Engineer: The target is the PRC barrel domain of ribosome maturation factor RimM from Chlorobium phaeobacteroides.

Target sequence: TGRAYLHELIGMKVLDGNRYEAGVISDILKMPAHEVYEVQANGRKILIPAVEEFVEEIDMAGRYMVVPRFDEF

Starting nanobody, numbered sequentially along the chain: EVKLVESGGGLVQPGGSLRLSCAASGFTDDIFMMGWYRQTPGKQRDLVADIFGGGATVYGDSVKGRFTISRDNTKNTVYLQMNSLKPEDTAVYYCARLDLSDDEYHLYWGQGTQVTVSS

Folding the sequences together gives this model.
Amino acid sequence: TGRAYLHELIGMKVLDGNRYEAGVISDILKMPAHEVYEVQANGRKILIPAVEEFVEEIDMAGRYMVVPRFDEF
Amino acid sequence: EVKLVESGGGLVQPGGSLRLSCAASGFTDDIFMMGWYRQTPGKQRDLVADIFGGGATVYGDSVKGRFTISRDNTKNTVYLQMNSLKPEDTAVYYCARLDLSDDEYHLYWGQGTQVTVSS
């Protein structure tokens, strides 16, 4: 469910389409139409919309999510 | 000090096209997100399109395939190309920009531009 969900997402790995680590979730932003993940990637902050078009998989037990098109952000 | 100015709205017949522009001024940061939202009286602002810093786009379901958001090379202006317009697209269209200042994100809005699709 979404309960306590935000605390569990902070610190999760963000993997690219080859499943290499590309960044780490550092914040979650509320936008009018959807949430946006702030990702810390090699000293930069990147925003990724929390929508199925871009977030292919979230594995809470494994502490990662997969964003195949990460390089487009 | 910061400002978003929409332009390009107007009256057009069904099936027609319009191109909206949003000029941003006074911002000193990189663009994290800019986009277009629309609103009819008594309703919430609906997503039309967002474009993110790296070029990725998100569209509202009702406009996919008909509208295209784009950004100029300087990142200070975004456009909305609206094709195959329908009466249901009639609304005030607002430009939005997400800005990071002093470790806080701020969402800014323009004043809006009216689009009317009517025979």

Analyst: Every structure and outcome here is a computed prediction, with nothing measured in a laboratory.

Engineer: Could Phe52→Tyr in CDR2 cost the binder some of its grip on the target?

Analyst: No, the predicted grip stays about as before. Either ring rests against target Leu47, Pro49 and Phe73, so the added hydroxyl seems to offer this nonpolar patch nothing. Binder Asp50 loses its hydrogen bond to target His34 without evident cost. Phe52 stays.

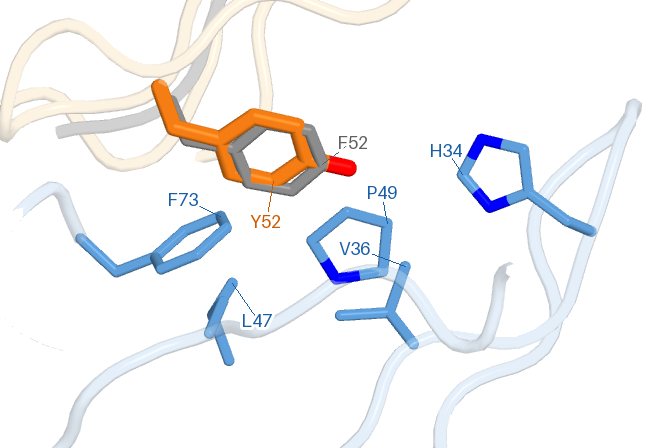
Phe52→Tyr, with the old side chain gray, the new one orange, and target His34, Val36, Leu47, Pro49 and Phe73 blue. Each close-up shows one of several predicted models, with close polar atoms joined by dashes; the text counts only contacts that most of the models share.

Engineer: Characterise the binding outcome of Asp50→Ser and Gly54→Asn in CDR2 with Asp103→Arg in CDR3.

Analyst: Predicted binding is greatly impaired, and the mutant is dropped. Ser50 gives up the hydrogen bond to target His34, although Asn54 bonds to the backbone of target Glu72 and Arg103 engages target Lys45. The binder shifts, and its Phe52 leaves target Leu47 and Phe73. That lost nonpolar contact may matter, but no single replacement can be blamed.

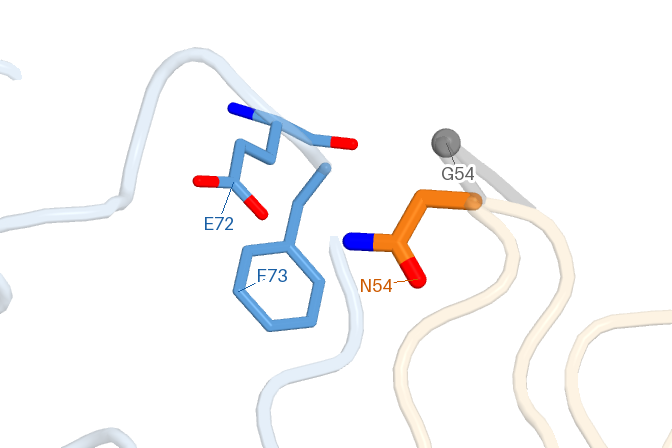
Gly54→Asn, with target Glu72 and Phe73.

Engineer: Do Phe32→Tyr in CDR1, Ala56→Pro in CDR2 and Leu98→Tyr in CDR3 leave binding unchanged?

Analyst: No, predicted binding goes up, and this becomes the parent sequence. Where Leu98 meets only target Met31, the larger Tyr98 also reaches Leu29 and Lys30, hydrogen-bonding to the latter's backbone. Pro56 keeps alanine's contacts with target Phe54, Glu72 and Phe73 but loses the backbone bond to Glu72, consistent with proline's lack of an amide hydrogen. Tyr32 lets go of target Lys45 and Leu47. Broader CDR3 contact or a stiffer CDR2 could help, but the credit belongs to the set.

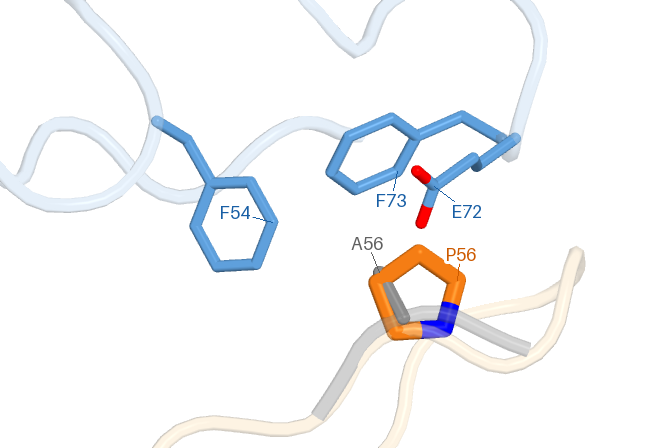
Ala56→Pro, with target Phe54, Glu72 and Phe73.

Engineer: Is the mutant with Gly54→Leu and Gly55→Leu in CDR2 and Leu100→Asn in CDR3 worse at binding than the parent sequence?

Analyst: Yes, it is predicted to be worse, so it is set aside. The glycines lie at the edge of target Glu72, and neither leucine finds a lasting partner. Asn100 grazes target Lys45, as leucine does, and also Glu38. These contacts explain little; perhaps the CDR2 turn prefers glycine's backbone freedom.

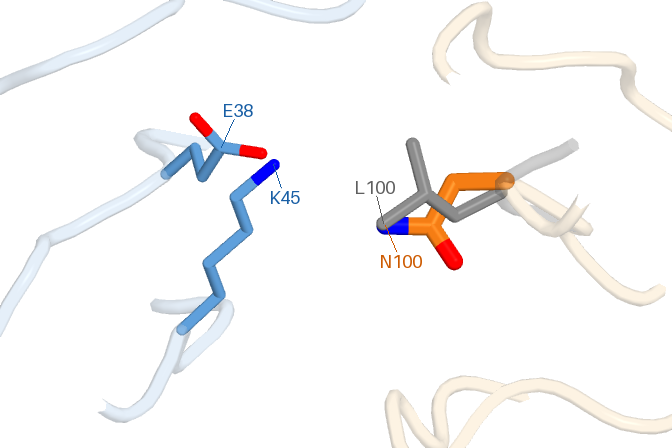
Leu100→Asn, with target Glu38 and Lys45.

Engineer: Is Pro56→Asn tolerated without loss of affinity?

Analyst: Yes, with predicted affinity about unchanged. Asn56 still lies against target Phe54 and Phe73, and trades contact with target Glu72 for a hydrogen bond to Arg69. Proline's rigidity therefore seems dispensable, though Pro56 is retained.

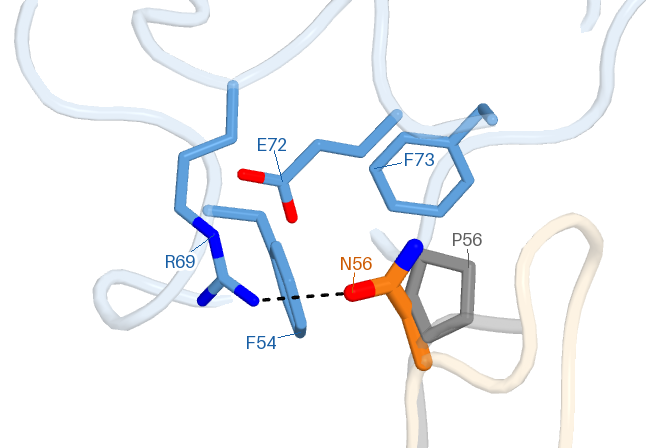
Pro56→Asn, with target Phe54, Arg69, Glu72 and Phe73.

Engineer: Could Phe52→Gly, with Leu107→Asp in CDR3, cost the binder some grip?

Analyst: Yes, the modelled grip loosens sharply, and neither is kept. Gly52 abandons target Val36, Leu47, Ile48, Pro49 and Phe73, while Asp107 loses target Met31. Binder Tyr98 also loses its bond to target Lys30. Stripping nonpolar cover from both patches is the likely cause, though their shares cannot be separated.

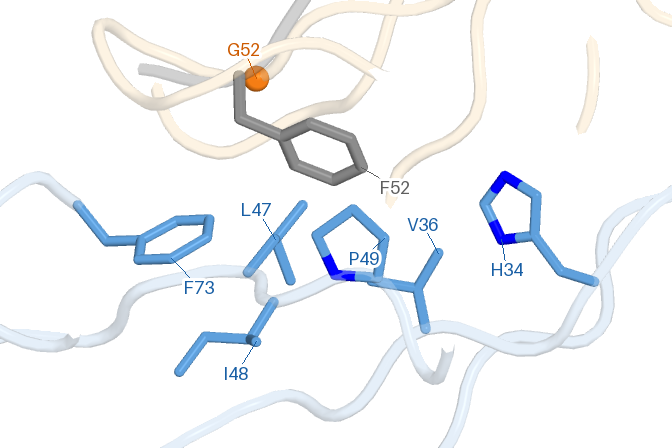
Phe52→Gly, with target His34, Val36, Leu47, Ile48, Pro49 and Phe73.

Engineer: Characterise the binding outcome of Val58→Leu in CDR2.

Analyst: Improved binding is predicted, and Leu58 joins the parent sequence. Valine sits against target Pro49 and Phe54, whereas leucine meets target His34 and Val51. This replacement earns the credit alone, probably because a longer nonpolar side chain fits this surface better.

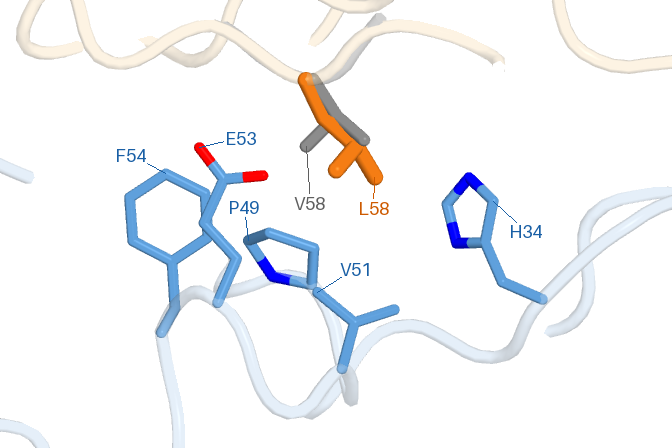
Val58→Leu, with target His34, Pro49, Val51, Glu53 and Phe54.

Engineer: Do Ala96→Pro and Asp103→Thr in CDR3 leave binding unchanged?

Analyst: Yes, computed binding is essentially unchanged, so the parent sequence stands. Pro96 settles against target Met31, which alanine only brushes. Thr103 loses aspartate's salt bridge and backbone hydrogen bond with target Lys45. Either gains and losses cancel, or these contacts matter little.

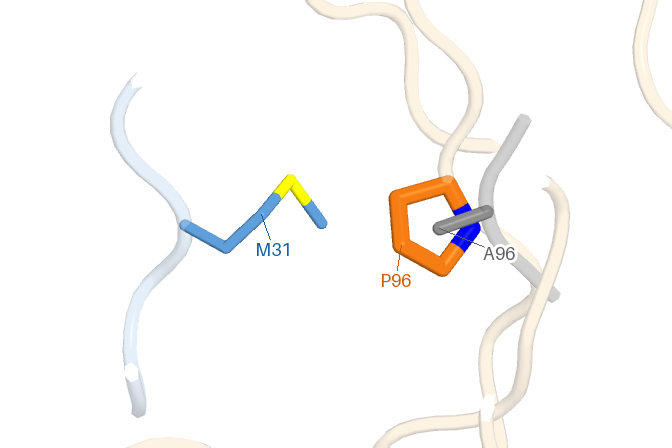
Ala96→Pro, with target Met31.

Engineer: Is the Asp50→Leu, Asp103→Trp mutant worse at binding than the parent sequence?

Analyst: No, it is predicted to be equivalent, and is not adopted. Leu50 has only a faint contact with target His34 in place of a hydrogen bond. Trp103 loses the salt bridge to target Lys45 but lies against it and keeps the backbone bond. Neither aspartate's charge appears essential.

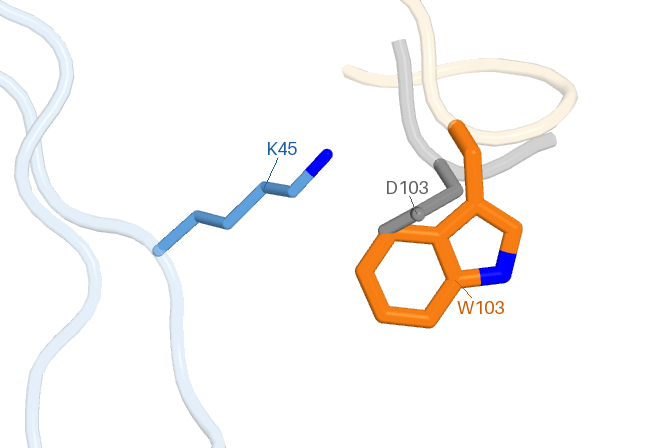
Asp103→Trp, with target Lys45.

Engineer: Are Gly55→Val, Pro56→Leu and Asp103→Gly tolerated without loss of affinity?

Analyst: No, much predicted affinity is lost, and the parent sequence stays. Leu56 keeps proline's partners, target Phe54, Glu72 and Phe73. Val55 loses a glancing contact with target Glu72, and Gly103 releases target Lys45. Since the Thr103 mutant also releases Lys45 without penalty, loop shape is a plausible cause: branched valine may strain CDR2, or glycine may slacken CDR3.

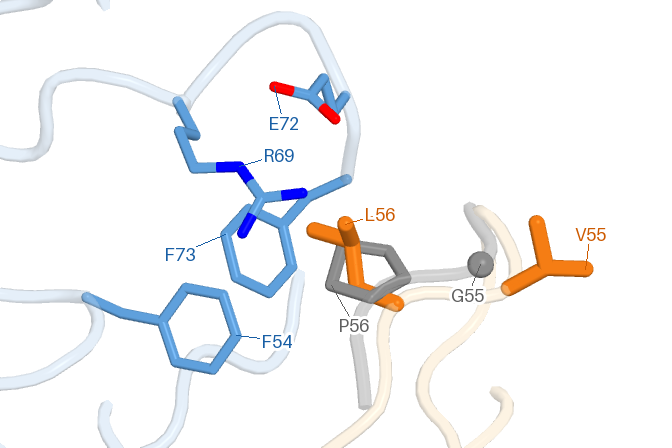
Pro56→Leu and Gly55→Val, with target Phe54, Arg69, Glu72 and Phe73.

Engineer: Could Thr57→Trp in CDR2, with Asp103→Tyr and Tyr105→Gln in CDR3, cost some grip?

Analyst: Yes, the predicted grip loosens greatly, and the mutant is discarded. Tyr105 spans target Leu29, Glu38, Lys45 and Leu47; glutamine retains only Leu29 and adds a hydrogen bond to target Asp27. Tyr103 loses target Lys45, while Trp57, like threonine, merely skims target Glu53 and Phe54. Losing the broad ring at 105 is a reasonable suspect, though it is not tested alone.

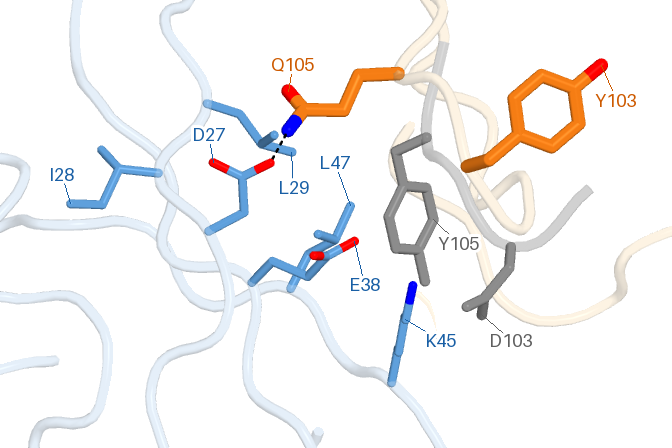
Tyr105→Gln and Asp103→Tyr, with target Asp27, Leu29, Glu38, Lys45 and Leu47.

Engineer: Characterise the binding outcome of Gly53→Ser in CDR2.

Analyst: Impaired binding is predicted, so Gly53 stays. Neither residue touches the target consistently, and the contacts do not explain the result.

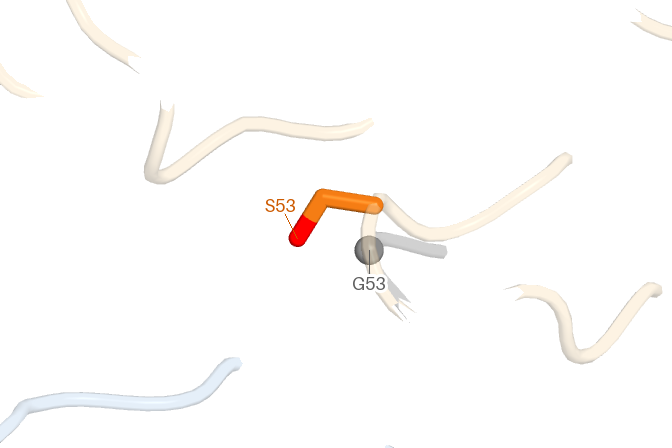
Gly53→Ser, with no target residue close enough to draw.

Engineer: Does Gly53→Ser combined with Tyr98→Leu and, in CDR1, Met33→Val leave binding unchanged?

Analyst: Yes, modelled binding is about level, and the parent sequence is kept. Val33 holds methionine's contact with target Met31 and adds Val36 and Leu47. Leu98 keeps target Leu29 and Met31 but loses Leu47 and Lys30, including the hydrogen bond. Ser53 still has no partner. Since serine alone is unfavorable, the other replacements apparently compensate, perhaps through nonpolar contact at 33.

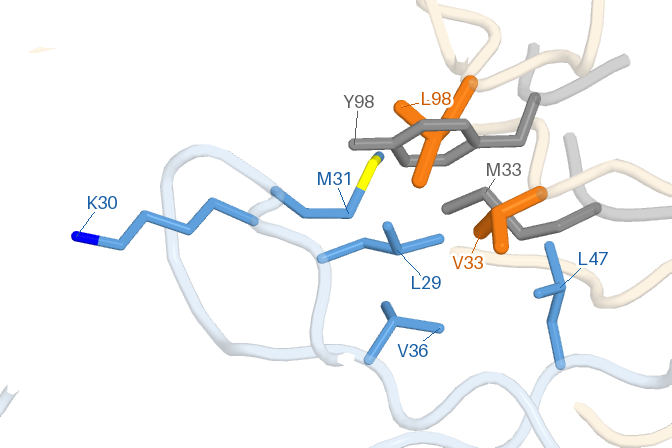
Tyr98→Leu and Met33→Val, with target Leu29, Lys30, Met31, Val36 and Leu47.

Engineer: Is the mutant with Ile31→Phe in CDR1 and Glu104→Pro in CDR3 worse at binding than the parent sequence?

Analyst: No, it is predicted to be better, and both carry forward. Neither position has a stable target contact before or after. Elsewhere, binder Tyr32 gains target Lys45 and binder Met33 gains target Val36 and Leu47, while binder Tyr105 leaves that leucine. The benefit looks indirect, possibly from reshaped loops, and cannot be assigned to either replacement.

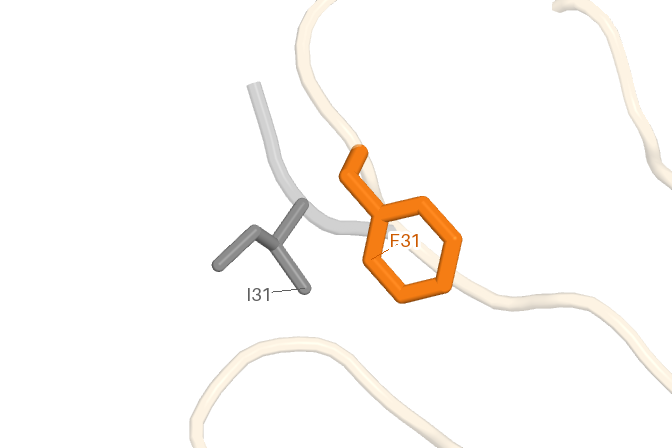
Ile31→Phe, with no target residue close enough to draw.

Engineer: Are Ala96→Arg, Tyr98→His and Leu107→Val tolerated without loss of affinity?

Analyst: No, expected affinity falls steeply, and none is kept. Arg96 reaches target Met31, but the shorter Val107 hardly does. His98 touches target Leu29, Met31 and Leu47 but loses Lys30. In the binder's framework, Tyr37 loses target Met31 and His34. The Leu98 mutant manages without the Lys30 bond, so a bulky charge and disturbed packing around target Met31 seem likelier causes.

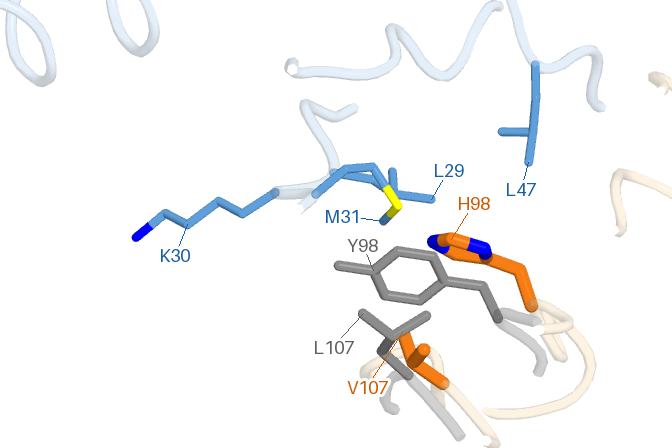
Tyr98→His and Leu107→Val, with target Leu29, Lys30, Met31 and Leu47.

Engineer: Could Phe52→Gln and Leu58→His cost the binder some grip?

Analyst: Yes, the computed grip is far looser, and the mutant is rejected. Gln52 retains target Pro49 and Phe73 but loses Val36 and Leu47. His58 keeps target Val51 and exchanges His34 and Pro49 for Phe54 and a hydrogen bond to Glu53. Polar side chains appear to cover this largely nonpolar surface poorly, despite the new bond.

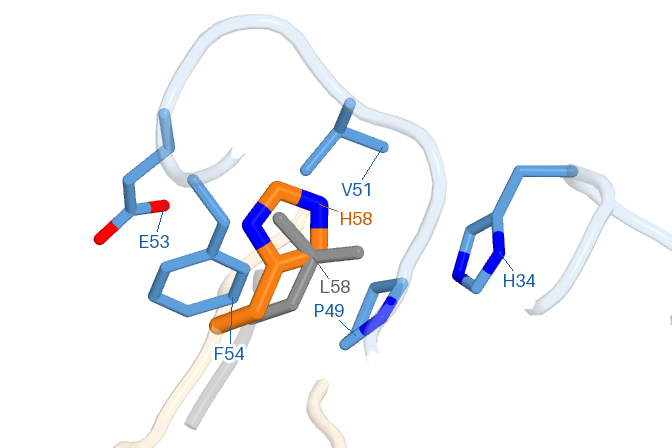
Leu58→His, with target His34, Pro49, Val51, Glu53 and Phe54.

Engineer: Which design is best overall?

Analyst: The one carrying Ile31→Phe, Phe32→Tyr, Ala56→Pro, Val58→Leu, Leu98→Tyr and Glu104→Pro. It is predicted to bind far better than the starting nanobody, with a confidently modelled interface.

Its sequence is: EVKLVESGGGLVQPGGSLRLSCAASGFTDDFYMMGWYRQTPGKQRDLVADIFGGGPTLYGDSVKGRFTISRDNTKNTVYLQMNSLKPEDTAVYYCARYDLSDDPYHLYWGQGTQVTVSS

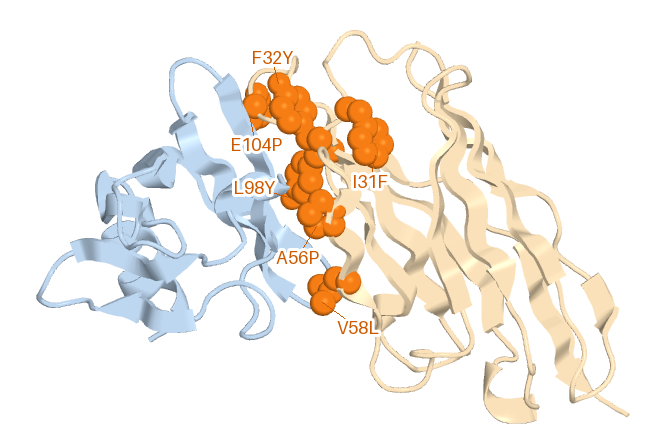
The whole final complex, with the target pale blue, the binder pale orange and side chains that differ from the start as orange spheres.

Engineer: What does this target want from a binder?

Analyst: The predictions favor nonpolar cover over its strands. Binder Phe52 supplies an aromatic ring against target Val36, Leu47, Pro49 and Phe73, and tyrosine serves about equally. Leucine beats valine at binder position 58, beside target His34, Pro49 and Val51. Proline or asparagine suits position 56, against target Phe54 and Phe73.

Around target Met31 and Pro32, they favor aromatic or aliphatic side chains, supplied by binder Met33, Tyr37, Tyr98, Leu107 and Trp109. Binder Tyr105 adds a ring against target Leu29 and hydrogen bonds to target Glu38 and Lys45. Binder Phe31 and Pro104 help as a pair without direct contact, while the charges at binder positions 50 and 103 look optional.

They disfavor serine alone at binder position 53. Judging from combined replacements, they also argue against removing the rings at 52 or 105, adding bulk at glycines 54 and 55, and placing charges beside target Met31. In these mutants, a new hydrogen bond does not make up for losing the aromatic cover at 52 or 105.